# Mutating a nanobody against a UPF0235 protein

The target is UPF0235 protein C00003105_00029, from the unclassified ANME-2 cluster.

Target sequence, possibly a single domain of the protein: MTITDAVKKSSNGVIIDLEVIPESKNVKIISGYNPWRKRITVKLTQPPQKGKANKQLINELSKILMVSESDITLISGQTSHKKTVLIKGMDVKQVLDLLKVFCYE

Starting nanobody, numbered sequentially rather than by an antibody scheme: QVQLQESGGGLVQAGGSLRLSCAASGRTFSIKIMGWFRQAPGTEREFVAAIIVIDGTTYYADSVKGRFTISIDKAKNTVYLQMNSLKPEDTAVYYCAAVARYPSGSVLDYWGQGTQVTVSS

Co-folded model of the target and the binder:
């Protein structure tokens, strides 16, 4: 059971399945992995209200994946801690390698 | 905290080559990834190439694969973009970018001022 199950190829790029924990002390894009839901756990500092955590998620992912925020789309989970994002212009291996660079192992 | 300075841009004929440099200064030990983006007038900034500092793994946009090579000289904290077989479509401002991770857990990106590359037919 690895983060590879949370990262899938799509026709327009790469899909990442996430489980977001808002209002944490620090941001951790890979703070854990939920093997039952096959979702990468992400800690964010912003609250969930008014899309603040969603904006932070997109901003933080854009930094570590080296893409524009416009290349990241939240395709499900606007109001849920279970979120799915689409990343345009990348392949699965590239996404996995970049996520691992910022993982606290 | 990290400053990036690009150089090497200019005007070149189609089919020609240029080498861009990006020197990093400041808290360079925190840098985990360096790369290049470009932006042509009326378009969004797009990814060109990236290198993972610790192991040298490289990634390229499909449009530049086989023509561009990213490399790093860790001793100089400098990343390079060797651009061969240049096409008019490569005309853009090229930006160096770096992503750093600090002990606090903070992830910050840094950008250079940009260097113009113009490819004439």
């Amino acid at each position: 059971m690895t983060i590879t199950d949370a990262v899938k190829k799509s026709s327009n790029g790469v899909i990442i399945d996430l489980e977001v924990i808002p209002e944490s002390k620090n941001v951790k894009i890979i703070s854990g992995y939920n093997p039952w839901r096959k979702r990468i756990t992400v800690k964010l500092t912003q609250p969930p209200q008014k899309g603040k955590a969603n904006k932070q998620l997109i901003n933080e992912l854009s930094k570590i994946l080296m893409v524009s925020e416009s290349d990241i789309t939240l395709i499900s989970g606007q109001t849920s801690h279970k979120k799915t994002v689409l990343i345009k212009g990348m392949d699965v291996k590239q996404v996995l390698d970049l996520l691992k660079v910022f993982c606290y192992e | 905290q990290v400053q990036l300075q690009e150089s090497g841009g200019g005007l070149v004929q189609a089919g020609g080559s240029l080498r861009l440099s990006c020197a990093a200064s400041g808290r360079t030990f925190s840098i985990k990834i360096m790369g290049w983006f470009r932006q042509a007038p009326g378009t969004e900034r797009e990814f060109v190439a990236a290198i993972i500092v610790i192991d040298g793994t490289t990634y390229y946009a499909d449009s530049v694969k086989g023509r561009f090579t990213i490399s790093i000289d860790k001793a100089k904290n400098t990343v390079y973009l060797q651009m061969n077989s240049l096409k008019p479509e490569d005309t853009a401002v090229y930006y160096c970018a770096a992503v750093a991770r600090y002990p606090s857990g903070s992830v910050l990106d840094y950008w250079g001022q940009g260097t113009q590359v113009t490819v004439s037919s």

Every structure and binding outcome here is a computational prediction, and none has been measured.

1. If I introduce S104->N into the binder, does predicted binding go down? No, it holds steady. Binder S104, in CDR3, only grazes target N26, and the longer asparagine brushes target N26 and K28 without settling against either. Exchanging polar groups at such a loose contact seems to matter little, and the starting design remains the baseline.

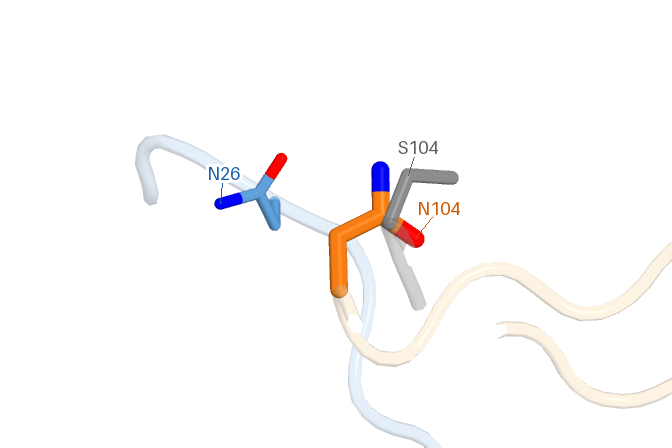
Binder mutation S104->N beside target N26, with the old side chain in gray, the new one in orange and the target in blue. Each close-up shows one of several predicted models, with close polar atoms joined by dashes; the discussion ignores those that don't recur across predictions.

2. Is the Y59->F mutant predicted to be affinity-enhancing, affinity-reducing or neutral? Neutral. Binder Y59, in CDR2, lies against Q94 and D97 on a target helix and hydrogen-bonds to D97. Phenylalanine lacks the hydroxyl and loses that bond, but keeps the packing and adds target L98. Either the bond is worth little or the new nonpolar contact makes up for it. Tyrosine stays.

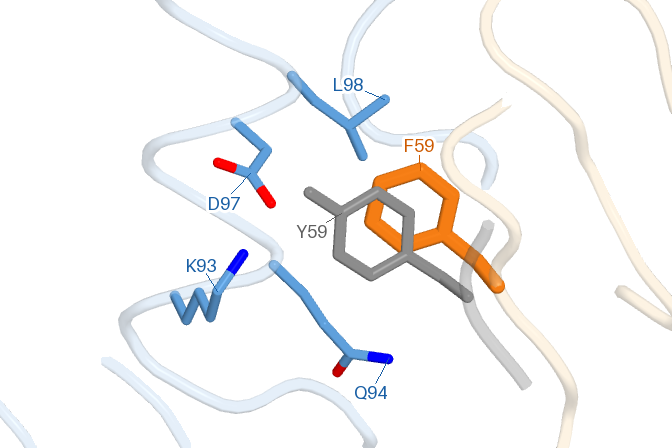
Binder mutation Y59->F with target K93, Q94, D97 and L98.

3. Will the target be bound less tightly after K32->I? Yes, far less tightly, according to the prediction. Binder K32, in CDR1, rests against target V101 and F102. The mutant cannot be placed on the target with confidence, so its contacts are unknown. Lysine's long, flexible chain may lie along these nonpolar residues in a way that short, branched isoleucine cannot. The baseline keeps K32.

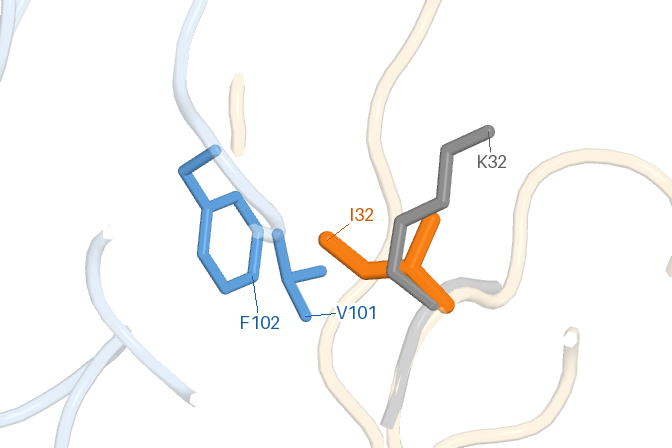
Binder mutation K32->I, laid onto the earlier design's pose, with target V101 and F102.

4. If we swap in I52->L, does the binder hold onto the target any differently? Yes, its predicted hold is weaker. Binder I52, in CDR2, sits against the target's helical D97, L98 and V101. With leucine, no reliable binding arrangement emerges, so any explanation is tentative. The two side chains share size and greasiness but branch at different points, which suggests that shape matters here. Isoleucine stays.

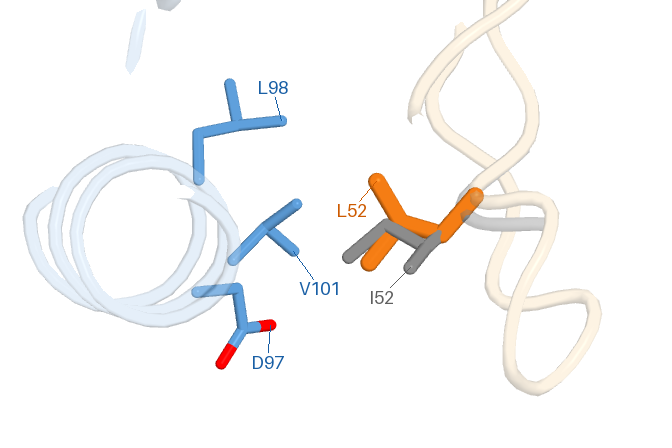
Binder mutation I52->L with target D97, L98 and V101.

5. Does A97->S weaken the interaction between binder and target? No, the modelled interaction is essentially unaffected. Binder A97, at the start of CDR3, makes only glancing contact with target M66, and serine does the same. The added hydroxyl finds no partner on the target, and the mutation is not kept.

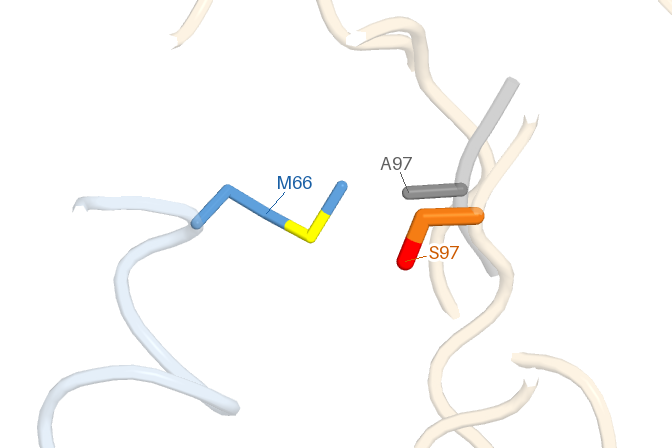
Binder mutation A97->S beside target M66.

6. Say we engineer I33->T into the binder: gain, loss or no real change in binding? A large predicted gain. Binder I33, in CDR1, contacts target M66, L98 and F102, while the smaller, more polar threonine packs only against F102. Elsewhere, binder V99 picks up target M66, and binder Y59 stops packing against target D97. The contacts alone do not explain so large a gain, though less bulk may let neighboring residues settle around the nonpolar patch. This mutant becomes the baseline.

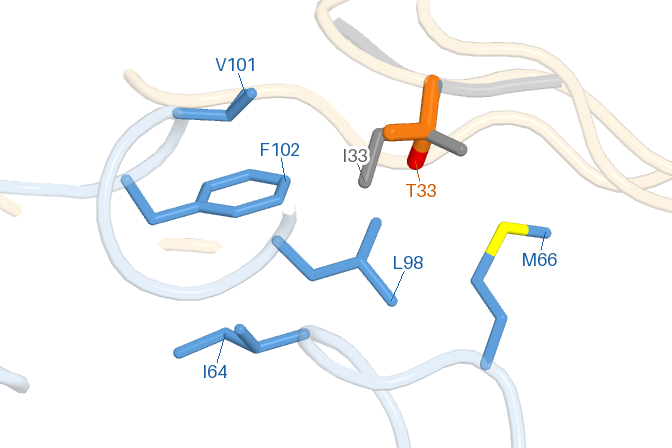
Binder mutation I33->T with target I64, M66, L98, V101 and F102.

7. So if I introduce D109->R, does predicted binding go down? No, it goes up. Binder D109, in CDR3, leans on target K63. Arginine preserves that contact and adds a hydrogen bond to target S62. Binder F37 also gains target V67, and binder Y59 again packs against target D97. Charge alone would favor aspartate beside a lysine, so arginine's reach and hydrogen bonding probably count for more. R109 joins T33 in the baseline.

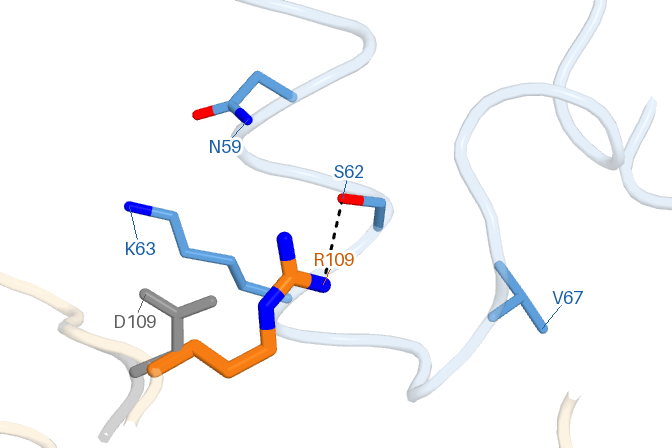
Binder mutation D109->R with target N59, S62, K63 and V67.

8. How should we classify F29->D: affinity-enhancing, affinity-reducing or neutral? Neutral, as computed. Replacing an aromatic ring with a small acid is a drastic chemical change, but neither residue at this CDR1 position keeps up any contact with the target. That probably explains the indifference, and the baseline is unchanged.

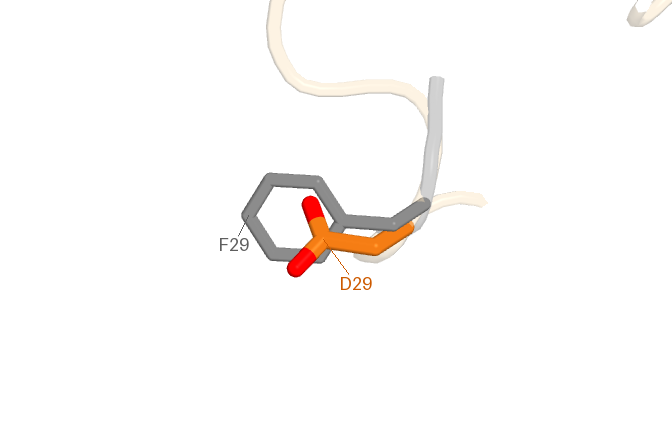
Binder mutation F29->D, with no target residue close enough to be drawn.

9. Will the target be held less tightly after V99->Y? Yes, predicted binding is far weaker. In the baseline, V99 of the binder's CDR3 nestles against target K63 and F102. Tyrosine keeps both and reaches target M66, but the framework suffers: binder F37 loses target V67, and binder R45 loses a backbone hydrogen bond with target S68. The large ring may prop the surfaces apart, costing more than it adds locally. Valine stays.

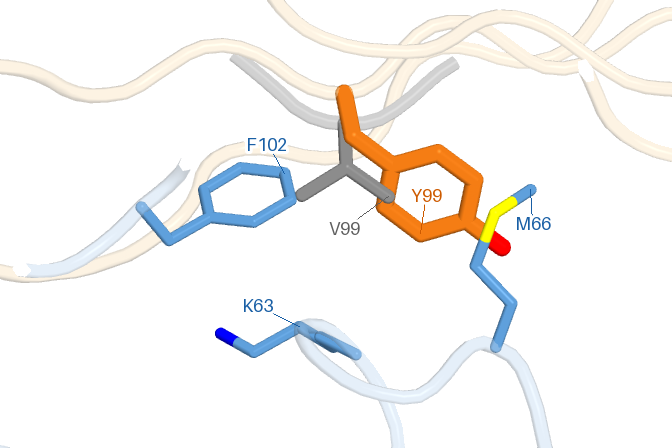
Binder mutation V99->Y with target K63, M66 and F102.

10. With T33->Y swapped in, does the binder grip the target any differently? Yes, its modelled grip is much poorer. In this baseline, binder T33 only skims target M66, L98 and F102. Tyrosine presses against M66 and F102 and hydrogen-bonds to the backbone of target K63. Around it, binder Y59 trades packing on target D97 for M66, binder F37 loses target V67, and binder V99 loses target K63. Since both isoleucine and tyrosine fare much worse than threonine, this spot seems to suit a small side chain. T33 is retained.

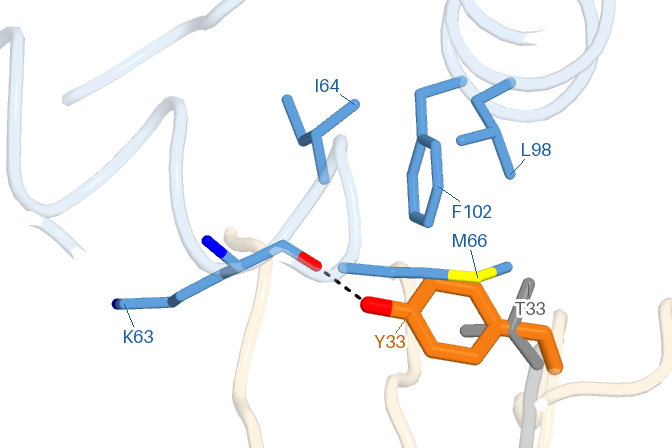
Binder mutation T33->Y with target K63, I64, M66, L98 and F102.

11. Does S106->L weaken the interaction? No, it is predicted to stay much the same. Binder S106, in CDR3, lightly brushes target Y104, while leucine makes no lasting contact with the target. The extra nonpolar surface apparently finds nothing to bury itself against, and the baseline keeps serine.

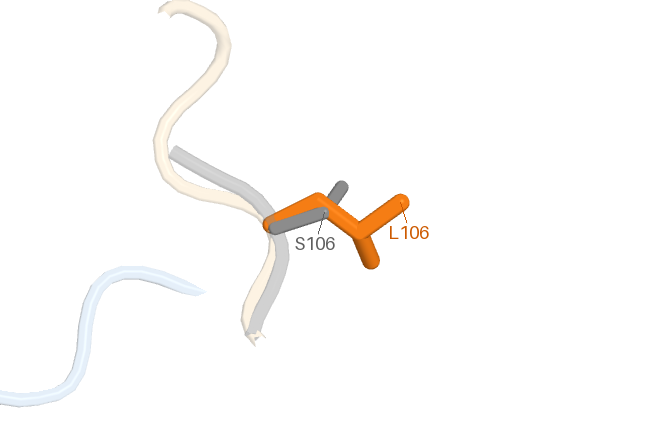
Binder mutation S106->L, with no target residue near enough to show.

12. Suppose we build in R101->I: gain, loss or no real change? No real change in predicted binding. Binder R101, in CDR3, lies against target F102 and Y104 and hydrogen-bonds to the F102 backbone. Isoleucine retains only the packing against F102, which suggests that the charge, the bond and the contact with target Y104 are dispensable. The mutation is not carried forward.

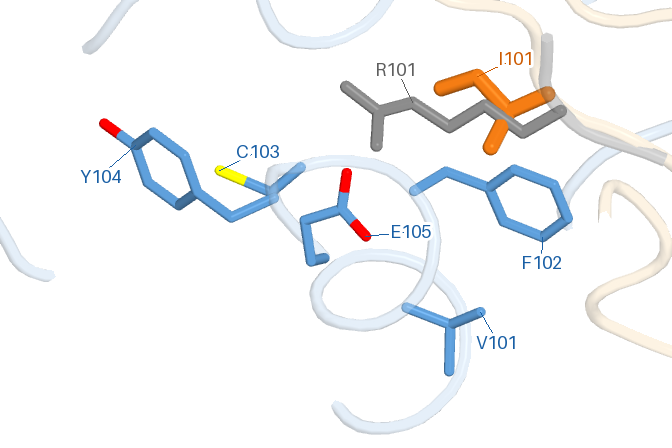
Binder mutation R101->I with target V101, F102, C103, Y104 and E105.

13. If I introduce R101->S instead, does computed binding drop? No, it stays level. Serine also gives up the backbone hydrogen bond and the contact with target Y104 while still touching target F102. A small polar residue does about as well as a greasy or a long charged one, so this position appears permissive. Arginine remains in the baseline.

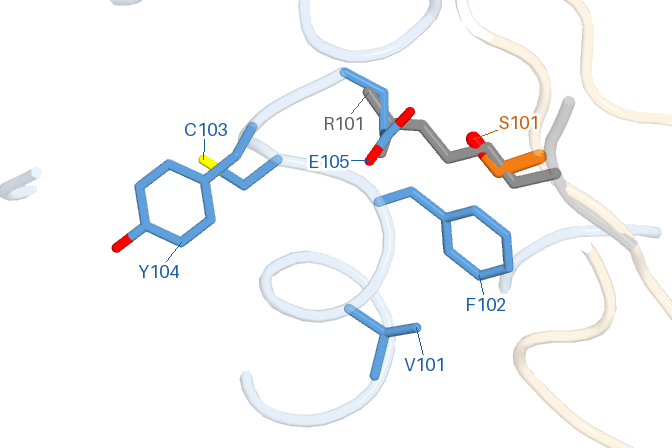
Binder mutation R101->S with target V101, F102, C103, Y104 and E105.

14. Does Y59->H count as affinity-enhancing, affinity-reducing or neutral? The prediction is neutral. Histidine's smaller ring sits against target Q94 and D97 as tyrosine's does, but without the hydrogen bond to D97. Phenylalanine also sheds that bond at no clear cost, so it probably contributes little. The baseline does not change.

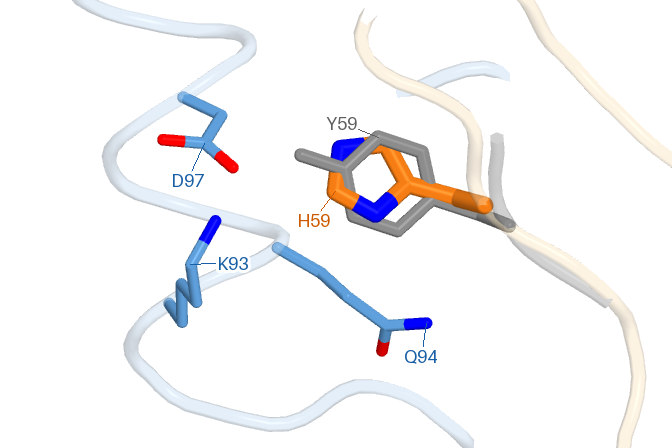
Binder mutation Y59->H with target K93, Q94 and D97.

15. Will the target be bound less tightly after L108->I? No, about equally tightly in the model. Binder L108 lies in CDR3 between V107 and R109, which both engage the target, yet it has no persistent target contact of its own. Neither does isoleucine, so moving the branch point presumably goes unfelt at the interface. Leucine stays.

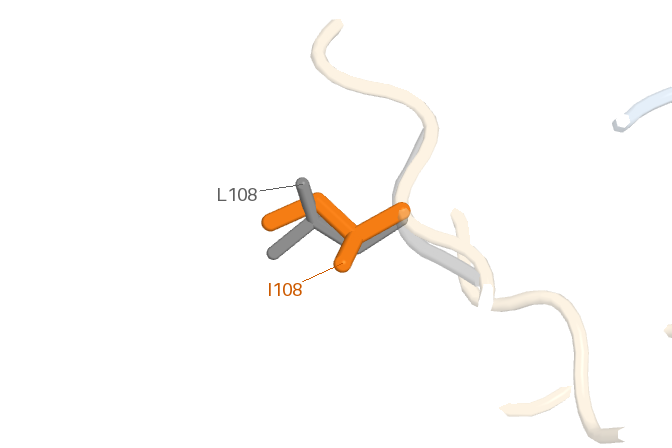
Binder mutation L108->I, with no target residue within drawing range.

16. If we swap in Y59->R, does the binder hold on any differently? Yes, it is predicted to hold on better. Tyrosine contacts target Q94 and D97. Arginine leaves D97, keeps Q94, meets target M90 and hydrogen-bonds to the backbone of target L65 and M66. Binder A97 now packs against target M66, while binder I52 loses target V101. Arginine's flexible chain and donor-rich tip probably reach backbone carbonyls that the ring side chains do not. R59 joins T33 and R109 in the baseline.

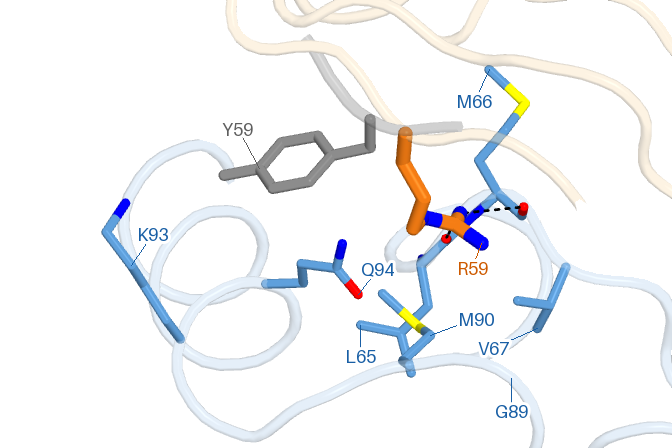
Binder mutation Y59->R with target L65, M66, V67, G89, M90, K93 and Q94.

17. Does M34->V loosen the interaction between binder and target? No, the computed interaction hardly changes. Binder M34, in CDR1, is only just in touch with target M66, as is the shorter valine. Binder A97 loses its packing against that methionine with no clear penalty, hinting that this contact is minor. The mutation is set aside.

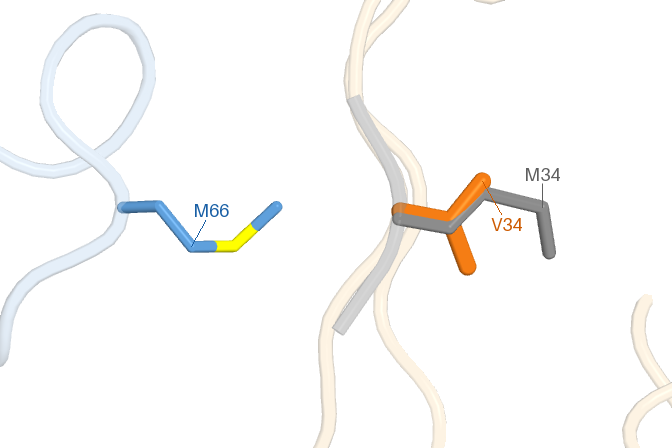
Binder mutation M34->V beside target M66.

18. Say we engineer in A97->P: gain, loss or no real change in binding? No real change is predicted. Binder A97 rests against target M66 in this baseline, and proline does too, while binder I52 regains target V101. Together with the serine mutant, this suggests that several compact residues fit here without any offering an advantage. Alanine stays.

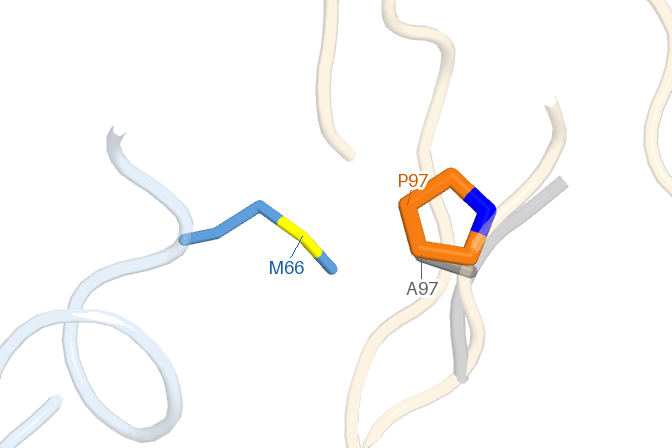
Binder mutation A97->P beside target M66.

19. If I introduce R101->Q, does predicted binding go down? No, it holds steady. Binder R101 here packs against target F102 and hydrogen-bonds to its backbone. Glutamine reproduces both interactions with an uncharged amide, and binder I52 recovers its contact with target V101. Positive charge again seems unnecessary at this position, and the baseline stands.

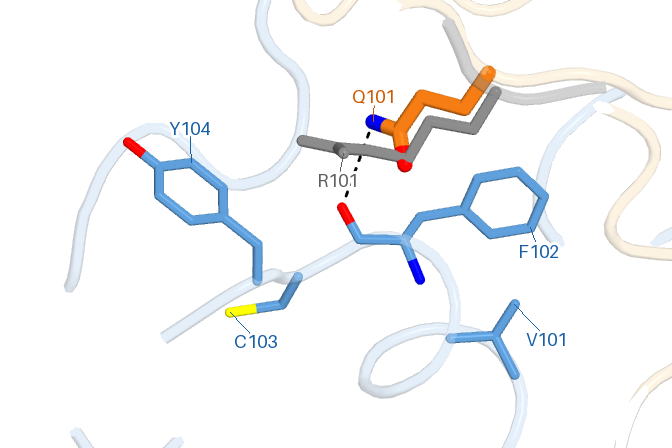
Binder mutation R101->Q with target V101, F102, C103 and Y104.

The best design overall is I33->T/Y59->R/D109->R. It is predicted to bind far better than the starting nanobody, and its interface is modelled with confidence.

Final sequence: QVQLQESGGGLVQAGGSLRLSCAASGRTFSIKTMGWFRQAPGTEREFVAAIIVIDGTTRYADSVKGRFTISIDKAKNTVYLQMNSLKPEDTAVYYCAAVARYPSGSVLRYWGQGTQVTVSS

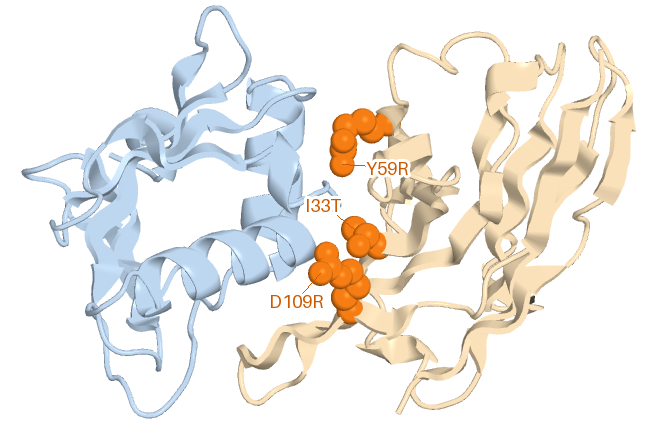
The whole final complex, with the target in pale blue, the binder in pale orange and the side chains that differ from the start as orange spheres.

The predictions favor a binder that covers the target's nonpolar surface around M66, L98 and F102 without crowding it. Binder F37, F47, A50, A97 and V99 gather around target M66, and binder I52 covers target L98. Binder K32, T33, V99, R101 and V107 surround target F102. Among the residues tried, the preferred ones are a long, flexible lysine at binder position 32, a small threonine at 33, isoleucine at 52 and a compact valine at 99.

Around that core, the predictions favor long hydrogen-bond donors: binder R59 reaches the backbone of target L65 and M66, and binder R109 reaches target S62. Binder E44, R45 and V107 add hydrogen bonds with target S70, S68 and K63, respectively, though no mutant tests their worth. Binder position 101 accepts varied side chains, all of which still touch target F102, and the mutations tried at binder positions 29, 34, 97, 104, 106 and 108 make little difference.

The changes to avoid are bulky rings such as tyrosine at binder positions 33 and 99, isoleucine at 32 or 33, and even the conservative leucine at 52. Against this target, the predictions favor a side chain that lets its neighbors fit over one that gains contacts at their expense.